# Substitutions in an antibody Fv against PqqD

The target is the pyrroloquinoline quinone biosynthesis peptide chaperone PqqD from Pseudomonadota.

Target sequence: MKDKTRSRRRTVRLAAGHHLQRDPAGSGHLLISPTGSVQLNESAAAILALCDGTQTREEIVARIVRAKDDRLADDVRAFLDAARRRGWIVEG

Starting Fv, with its heavy chain (HC) and light chain (LC) each numbered sequentially: VH: QVQLVESGAEVKKPGSSVKVSCKASGGNFNKDPISWVRQAPGRGLEWMGRFYPLFNFANYAQNFPGRVTITADKSTSTVYMELRSLTSDDTAVYYCARGYSRSGMDVWGQGTMVTVSS VL: AIRMTQSPSTLSASVGDRVTITCRASQTIGNRLAWYQQKPGKAPKLLIYDASNLASGVPSRFSGSGSGTEFTLTISSLQPDDFATYYCQQSVRPSLITFGQGTRLEIK

Backbone model:
Amino acid sequence: MKDKTRSRRRTVRLAAGHHLQRDPAGSGHLLISPTGSVQLNESAAAILALCDGTQTREEIVARIVRAKDDRLADDVRAFLDAARRRGWIVEG
Amino acid sequence: QVQLVESGAEVKKPGSSVKVSCKASGGNFNKDPISWVRQAPGRGLEWMGRFYPLFNFANYAQNFPGRVTITADKSTSTVYMELRSLTSDDTAVYYCARGYSRSGMDVWGQGTMVTVSS
Amino acid sequence: AIRMTQSPSTLSASVGDRVTITCRASQTIGNRLAWYQQKPGKAPKLLIYDASNLASGVPSRFSGSGSGTEFTLTISSLQPDDFATYYCQQSVRPSLITFGQGTRLEIK
């Protein structure tokens, strides 16, 4: 018998009051929050752009990594862990 | 062929800071994480933190609260570790090492001896 | 923090012996464990990653096993070159790395 809570799909989205914005002064990106803004490189912004409430953590990892480069997967997981600790994303 | 070359030995006074460099070659600096690991004379290995160049951020071990900063210069393929508020307990060899957590740290620098004495 | 405890602290053995070194984690780490060899005055050398995968260039007499909280490094036939200190390292979360305290292997 399968536990319902174990099969529940948990998707990732930006936390309330957070959104991505292209940096008007350059080629980079900004994460806008209620407390200010954070400058992001292109790779970090690409991950957060996928945090739109439609994908699980592991689906985001899979979309960012190349099929044969499992080493990149841990980098994406480390970034998602850091983003969650900083309050940029939530998992629901 | 991946190589990590660290800066030379340092002698420092208590209360000062040290900044050790780690120049990478032959690898993919834009993707390869770099850890800093230290070893006091006659003691074990102590992980200090890891820099993730792909996303330009670092994580730090809890036992160095507020004392360690790890940064990188992409144009020179160099990672830096700065340790502040030095005491004699910080006398150690400081290693940089390349590797993902899952694959282990497979390439190591030669080590930088930092001696803290009055 | 996840504590890694190695045993024994020091091990003496003869050339040709089968040697095992144990590493215990304070909580489950799956298979996220690496083993390193370090000789005096030298940087550590990766032997094993993901608990059981032999790193490139490492002699086949080295093997790793275990999962969860208990792990072993085995040297099937000890050679004189194997005198060293051995460290385990967990990485169950990529941002939280810890090493064991080390096991010094002395050759009789």

All structures and binding effects here are predictions from modelled interfaces, not measurements.

## HC Y100→W

HC Y100, in CDR-H3, rests against target R71 and D75. Substituting tryptophan seems to enhance predicted affinity, and this variant becomes the running best.

The indole keeps the contact with target R71 but gives up D75, while HC R102 gains packing against target D70. A broader aromatic face probably makes a better platform for the target's long arginine side chain.

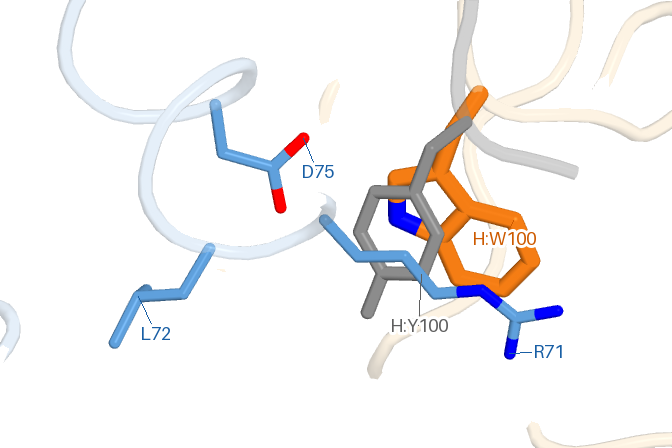
HC Y100→W, with the old side chain in gray, the new one in orange and target R71, L72 and D75 in blue. Dashes in these pictures mark polar contacts in a single prediction; the description keeps to bonds found in a majority of the models.

## HC P53→R

HC P53, in CDR-H2, only grazes target N41. With arginine here, the Fv is predicted to bind far more loosely than the running best, so proline stays.

The arginine finds no lasting partner, and HC R102 loses its packing on target D70. Proline restricts the backbone, so its likely role is to shape the loop for its neighbors.

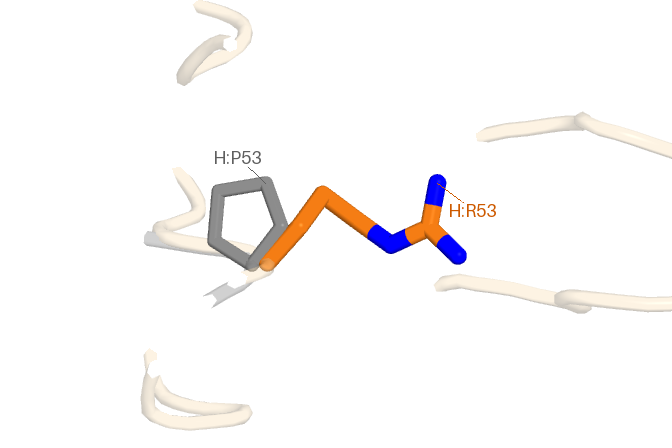
HC P53→R, with no target residue near enough to be drawn.

## HC F57→R

HC F57, also in CDR-H2, lies against target F79 and A82. Arginine seems to hurt predicted binding badly and is not kept.

The variant has no reliable modelled pose, so its contacts cannot be read. A plausible explanation is that this nonpolar patch of helix offers nothing to repay the cost of burying a charge.

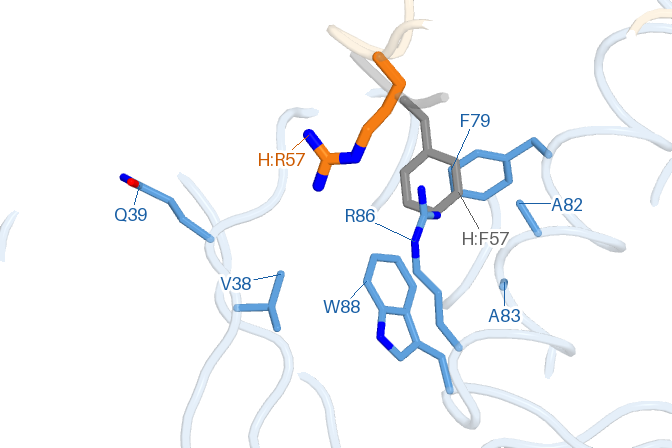
HC F57→R, with target residues including F79, A82, R86 and W88.

## LC S95→A

LC S95, in CDR-L3, touches target D81 and forms a hydrogen bond with it. The alanine variant gives about the same predicted affinity, and the running best keeps serine.

Alanine has no hydroxyl to offer and merely brushes target R85. The serine's hydrogen bond may be worth little overall, as is common when water can take its place.

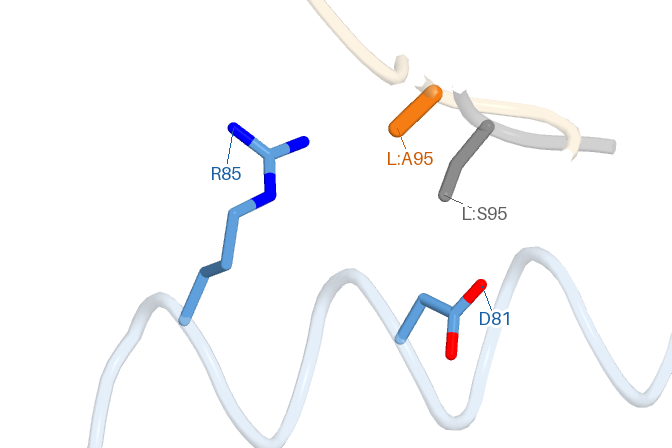
LC S95→A beside target D81 and R85.

## HC W100→V

HC W100 leans on target R71. Compared with the running best, the predicted outcome for valine is a loss, and tryptophan remains.

Valine makes no stable contact with the target, and the hydrogen bond from HC S101 to target D74 disappears. The short, branched side chain probably cannot span the gap that an aromatic ring fills.

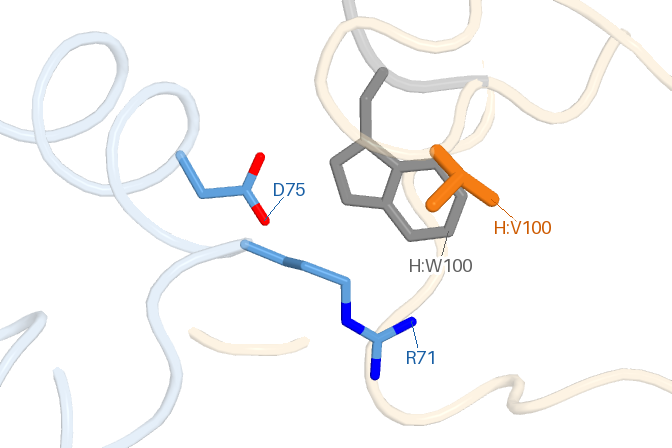
HC W100→V with target R71 and D75.

## HC F55→L

HC F55, in CDR-H2, nestles among target S43, A44, I47, D75, V76 and F79. Leucine seems to diminish predicted affinity sharply and is set aside.

This variant cannot be placed on the target with confidence. Since leucine is also hydrophobic, the result suggests that this pocket between helices needs the size and flat shape of the ring as well.

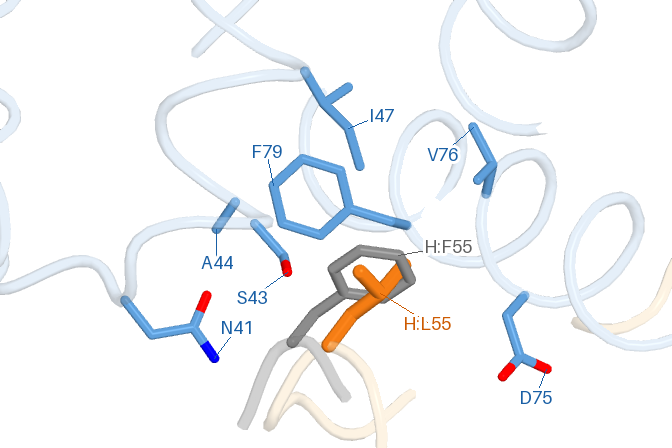
HC F55→L amid target residues including S43, I47, V76 and F79.

## HC S103→E

HC S103, in CDR-H3, makes only glancing contact with target R71. Glutamate yields a looser predicted binder than the running best, so serine is retained.

The glutamate both packs against target R71 and forms a salt bridge with it, so the contacts do not explain the loss. One possibility is that stripping water from the carboxylate costs more than the ion pair returns.

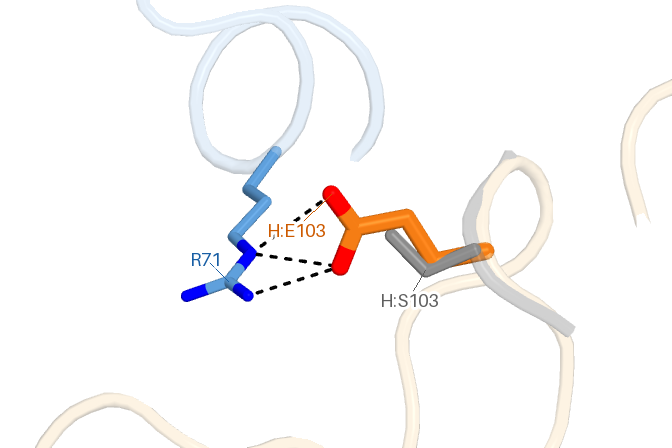
HC S103→E next to target R71.

## HC N59→F

HC N59, in CDR-H2, hydrogen-bonds to the backbone of target A78. Phenylalanine appears to harm modelled binding severely and is not carried forward.

The ring packs against target A78 and A82 but cannot supply that bond. Elsewhere, HC Y52 trades packing on target A78 for a hydrogen bond to target D75, and HC L54 meets target S43 and L72. HC F55 loses target S43, and HC S101 loses its bond to target D74. The added bulk may shift the whole interface out of its preferred fit.

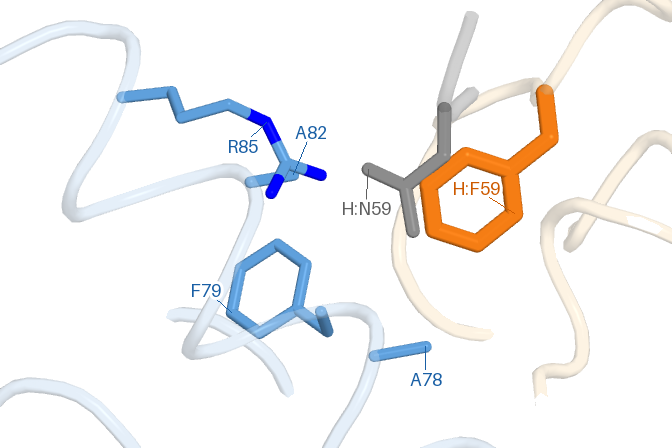
HC N59→F with target A78, F79, A82 and R85.

## HC N59→P

Proline now replaces the same HC N59, the partner of the target A78 backbone. The variant shows a large loss of predicted affinity, and asparagine stays.

Proline scarcely reaches target A82. The bond from HC S101 to target D74 goes, as does the packing of LC S95 on target D81. Both substitutions at this position remove the side-chain amide, which suggests that its hydrogen bond matters, although proline may also distort the backbone.

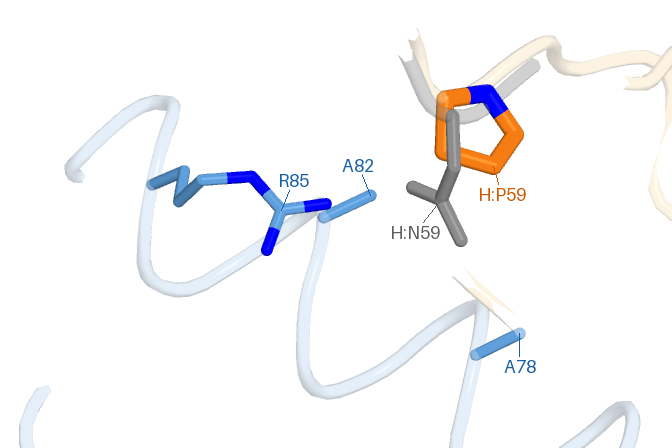
HC N59→P with target A78, A82 and R85.

## HC W100→E

Glutamate takes the place of HC W100, whose ring lies against target R71. Relative to the running best, the computed outcome is a loss, so tryptophan is kept.

The glutamate forms a salt bridge with target R71, HC K31 forms another with target D69, and HC L54 reaches target S43 and L72. However, HC S101 loses its bond to target D74 and HC R102 its packing on target D70. Taken with tyrosine and valine, this suggests that a broad ring serves here better than a complementary charge.

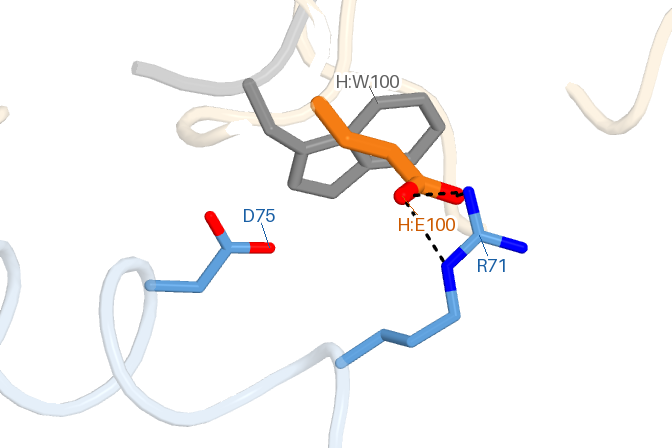
HC W100→E with target R71 and D75.

## LC R32→S

LC R32, in CDR-L1, forms a salt bridge with target D74. Serine seems to reduce predicted affinity greatly and is discarded.

The small side chain has no persistent target contact, and CDR-H3 loses both the HC S101 bond to target D74 and the HC R102 packing on target D70. The missing bridge need not be the cause, because the bulk of the arginine may also help hold CDR-H3 in place.

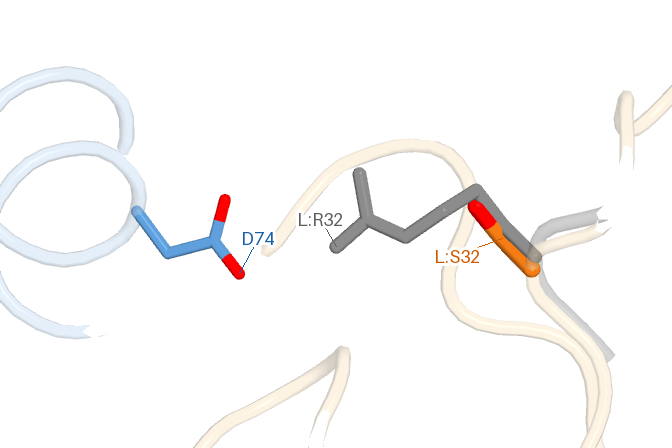
LC R32→S with target D74.

## LC R32→Y

Tyrosine is next substituted for LC R32, the ionic partner of target D74. The resulting Fv is predicted to bind about as tightly as the running best, which keeps arginine.

Tyrosine also lacks a lasting target contact, and LC S95 loses its packing on target D81, but the CDR-H3 contacts survive. The salt bridge therefore looks dispensable. What arginine and tyrosine share, and serine lacks, is size, which fits a supporting role.

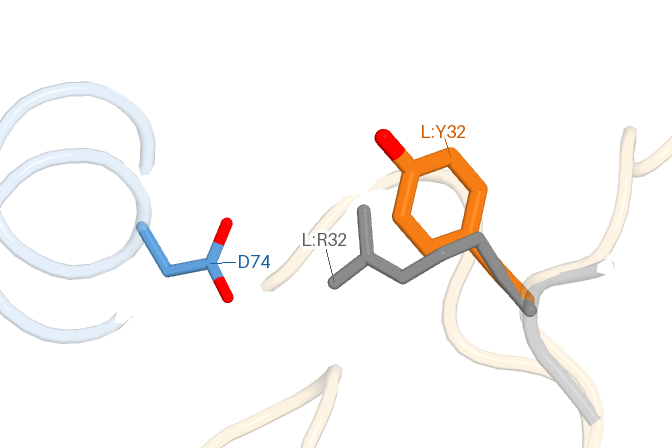
LC R32→Y with target D74.

## HC P33→R

HC P33, in CDR-H1, only just reaches target D75. Arginine seems to help predicted binding greatly, and it joins HC W100 in the new running best.

The arginine forms a salt bridge with target D75, despite lying near the positive charge of target R71. HC F55 gains contact with target L72, while HC W100 adds packing on target D70 and a hydrogen bond to target D74. The ion pair and the closer fit around it probably outweigh the repulsion.

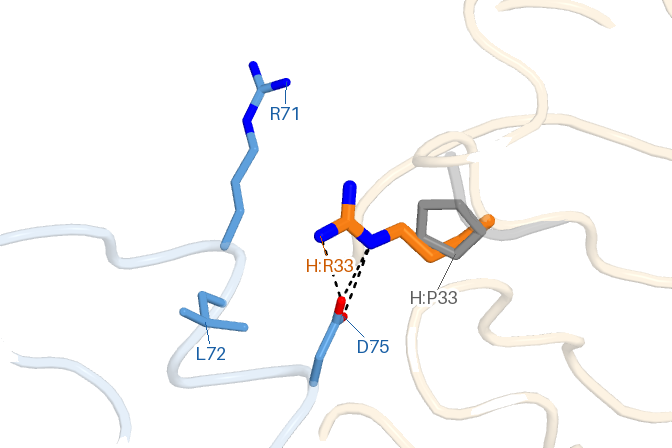
HC P33→R with target R71, L72 and D75.

## HC R33→K

HC R33 pairs with target D75 and sits close to target R71. The lysine variant gives a large drop in predicted affinity, so arginine remains.

Lysine preserves the salt bridge and packs against target D75. HC L54 also meets target S43, and LC R32 pairs with target D74. Yet HC F55 loses target L72, HC W100 its bond to target D74, and HC R102 its packing on target D70. Charge alone appears insufficient, and the flat guanidinium group may set a geometry that lysine cannot reproduce.

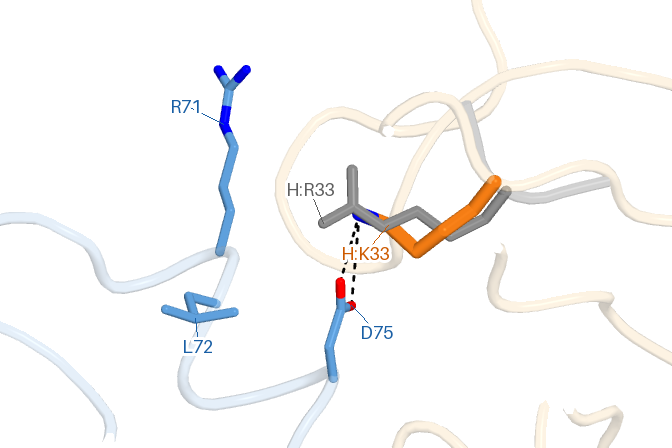
HC R33→K with target R71, L72 and D75.

## HC F57→W

In the running best, HC F57 covers target A78, F79 and A82. The predicted result for tryptophan is a loss, and phenylalanine is retained.

The indole keeps target F79 and A82 and extends to R86 and W88, but leaves A78 to HC N59. HC L54 gains target S43, while HC F55 loses target L72 and HC A58 loses its backbone hydrogen bond to target R86. The larger ring probably wins its contacts by displacing the loop.

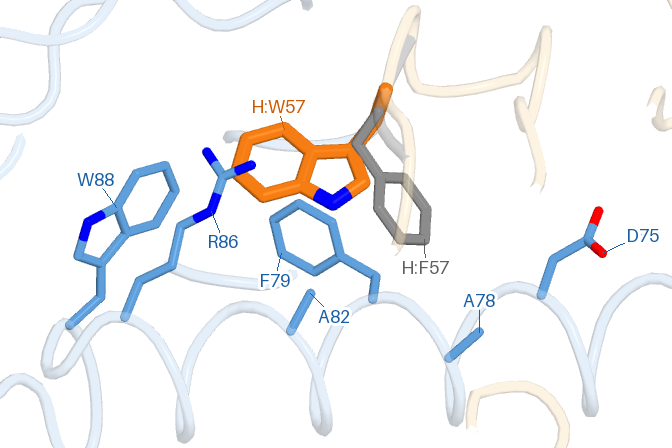
HC F57→W with target residues including A78, F79, A82, R86 and W88.

## HC R33→E

Glutamate reverses the charge of HC R33, which lies near target R71 and bridges to target D75. The substitution seems to diminish computed affinity steeply and is not adopted.

The salt bridge gives way to two neighboring negative charges. HC Y52 loses its packing on target D75, and HC F55 loses target A44 and L72. Repulsion from target D75 likely outweighs any relief near R71.

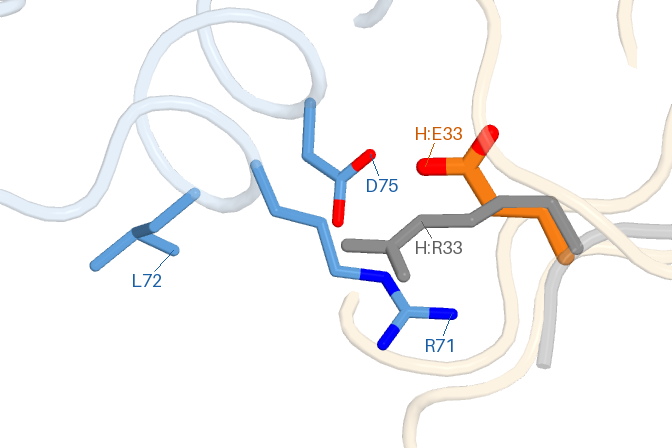
HC R33→E with target R71, L72 and D75.

## HC L54→H

HC L54, in CDR-H2, engages target N41 through a backbone hydrogen bond. With histidine, the Fv is a tighter predicted binder than the running best and takes its place.

Histidine keeps the backbone bond, adds a hydrogen bond to target S43 and packs against target L72, although HC F55 loses target F79. Imidazole probably suits this partly polar spot because it offers both a packing face and hydrogen-bonding nitrogens.

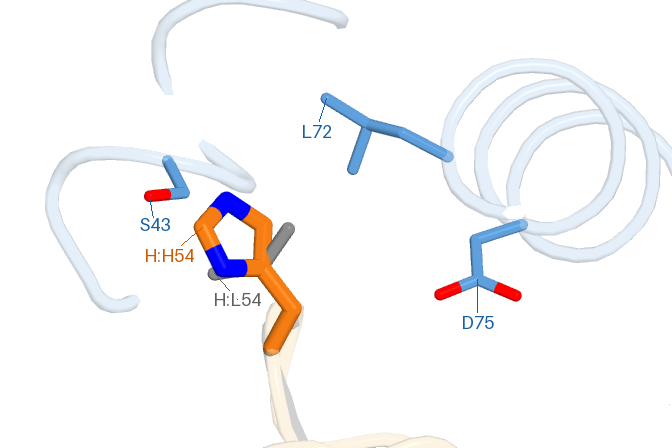
HC L54→H with target S43, L72 and D75.

## HC P33→R, L54→H and Y100→W together

The best design overall carries these three substitutions. It is predicted to bind far better than the starting Fv, and its interface is modelled with confidence.

Final sequence: VH: QVQLVESGAEVKKPGSSVKVSCKASGGNFNKDRISWVRQAPGRGLEWMGRFYPHFNFANYAQNFPGRVTITADKSTSTVYMELRSLTSDDTAVYYCARGWSRSGMDVWGQGTMVTVSS VL: AIRMTQSPSTLSASVGDRVTITCRASQTIGNRLAWYQQKPGKAPKLLIYDASNLASGVPSRFSGSGSGTEFTLTISSLQPDDFATYYCQQSVRPSLITFGQGTRLEIK

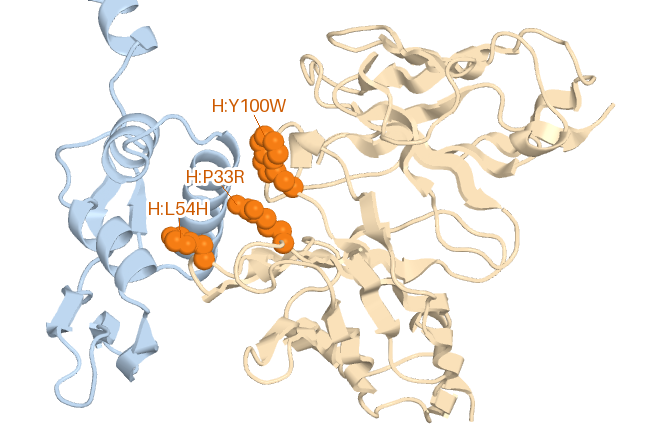
The final complex, with the target in pale blue, the Fv in pale orange and the side chains changed from the start as orange spheres.

Against the nonpolar faces of the PqqD helices, the predictions favor closely fitted aromatic rings in CDR-H2, with phenylalanine at HC 55 and HC 57. Around these they favor proline at HC 53, histidine at HC 54 to reach target S43 and L72, and asparagine at HC 59 to bond with the target A78 backbone.

Along target D70 to D75, they favor arginine at HC 33 and a broad aromatic ring at HC 100. HC R102 pairs with target D70 and D74 in the final model, though no variant tests its contribution. LC 32 appears to need a large side chain more than a charge, and LC 95 accepts serine or alanine.

The predictions disfavor leucine at HC 55, charge or extra bulk at HC 57, loss of the amide at HC 59, small residues at HC 100 or LC 32, and lysine or glutamate at HC 33. They also disfavor glutamate at HC 100 or HC 103, even though each forms a salt bridge with target R71.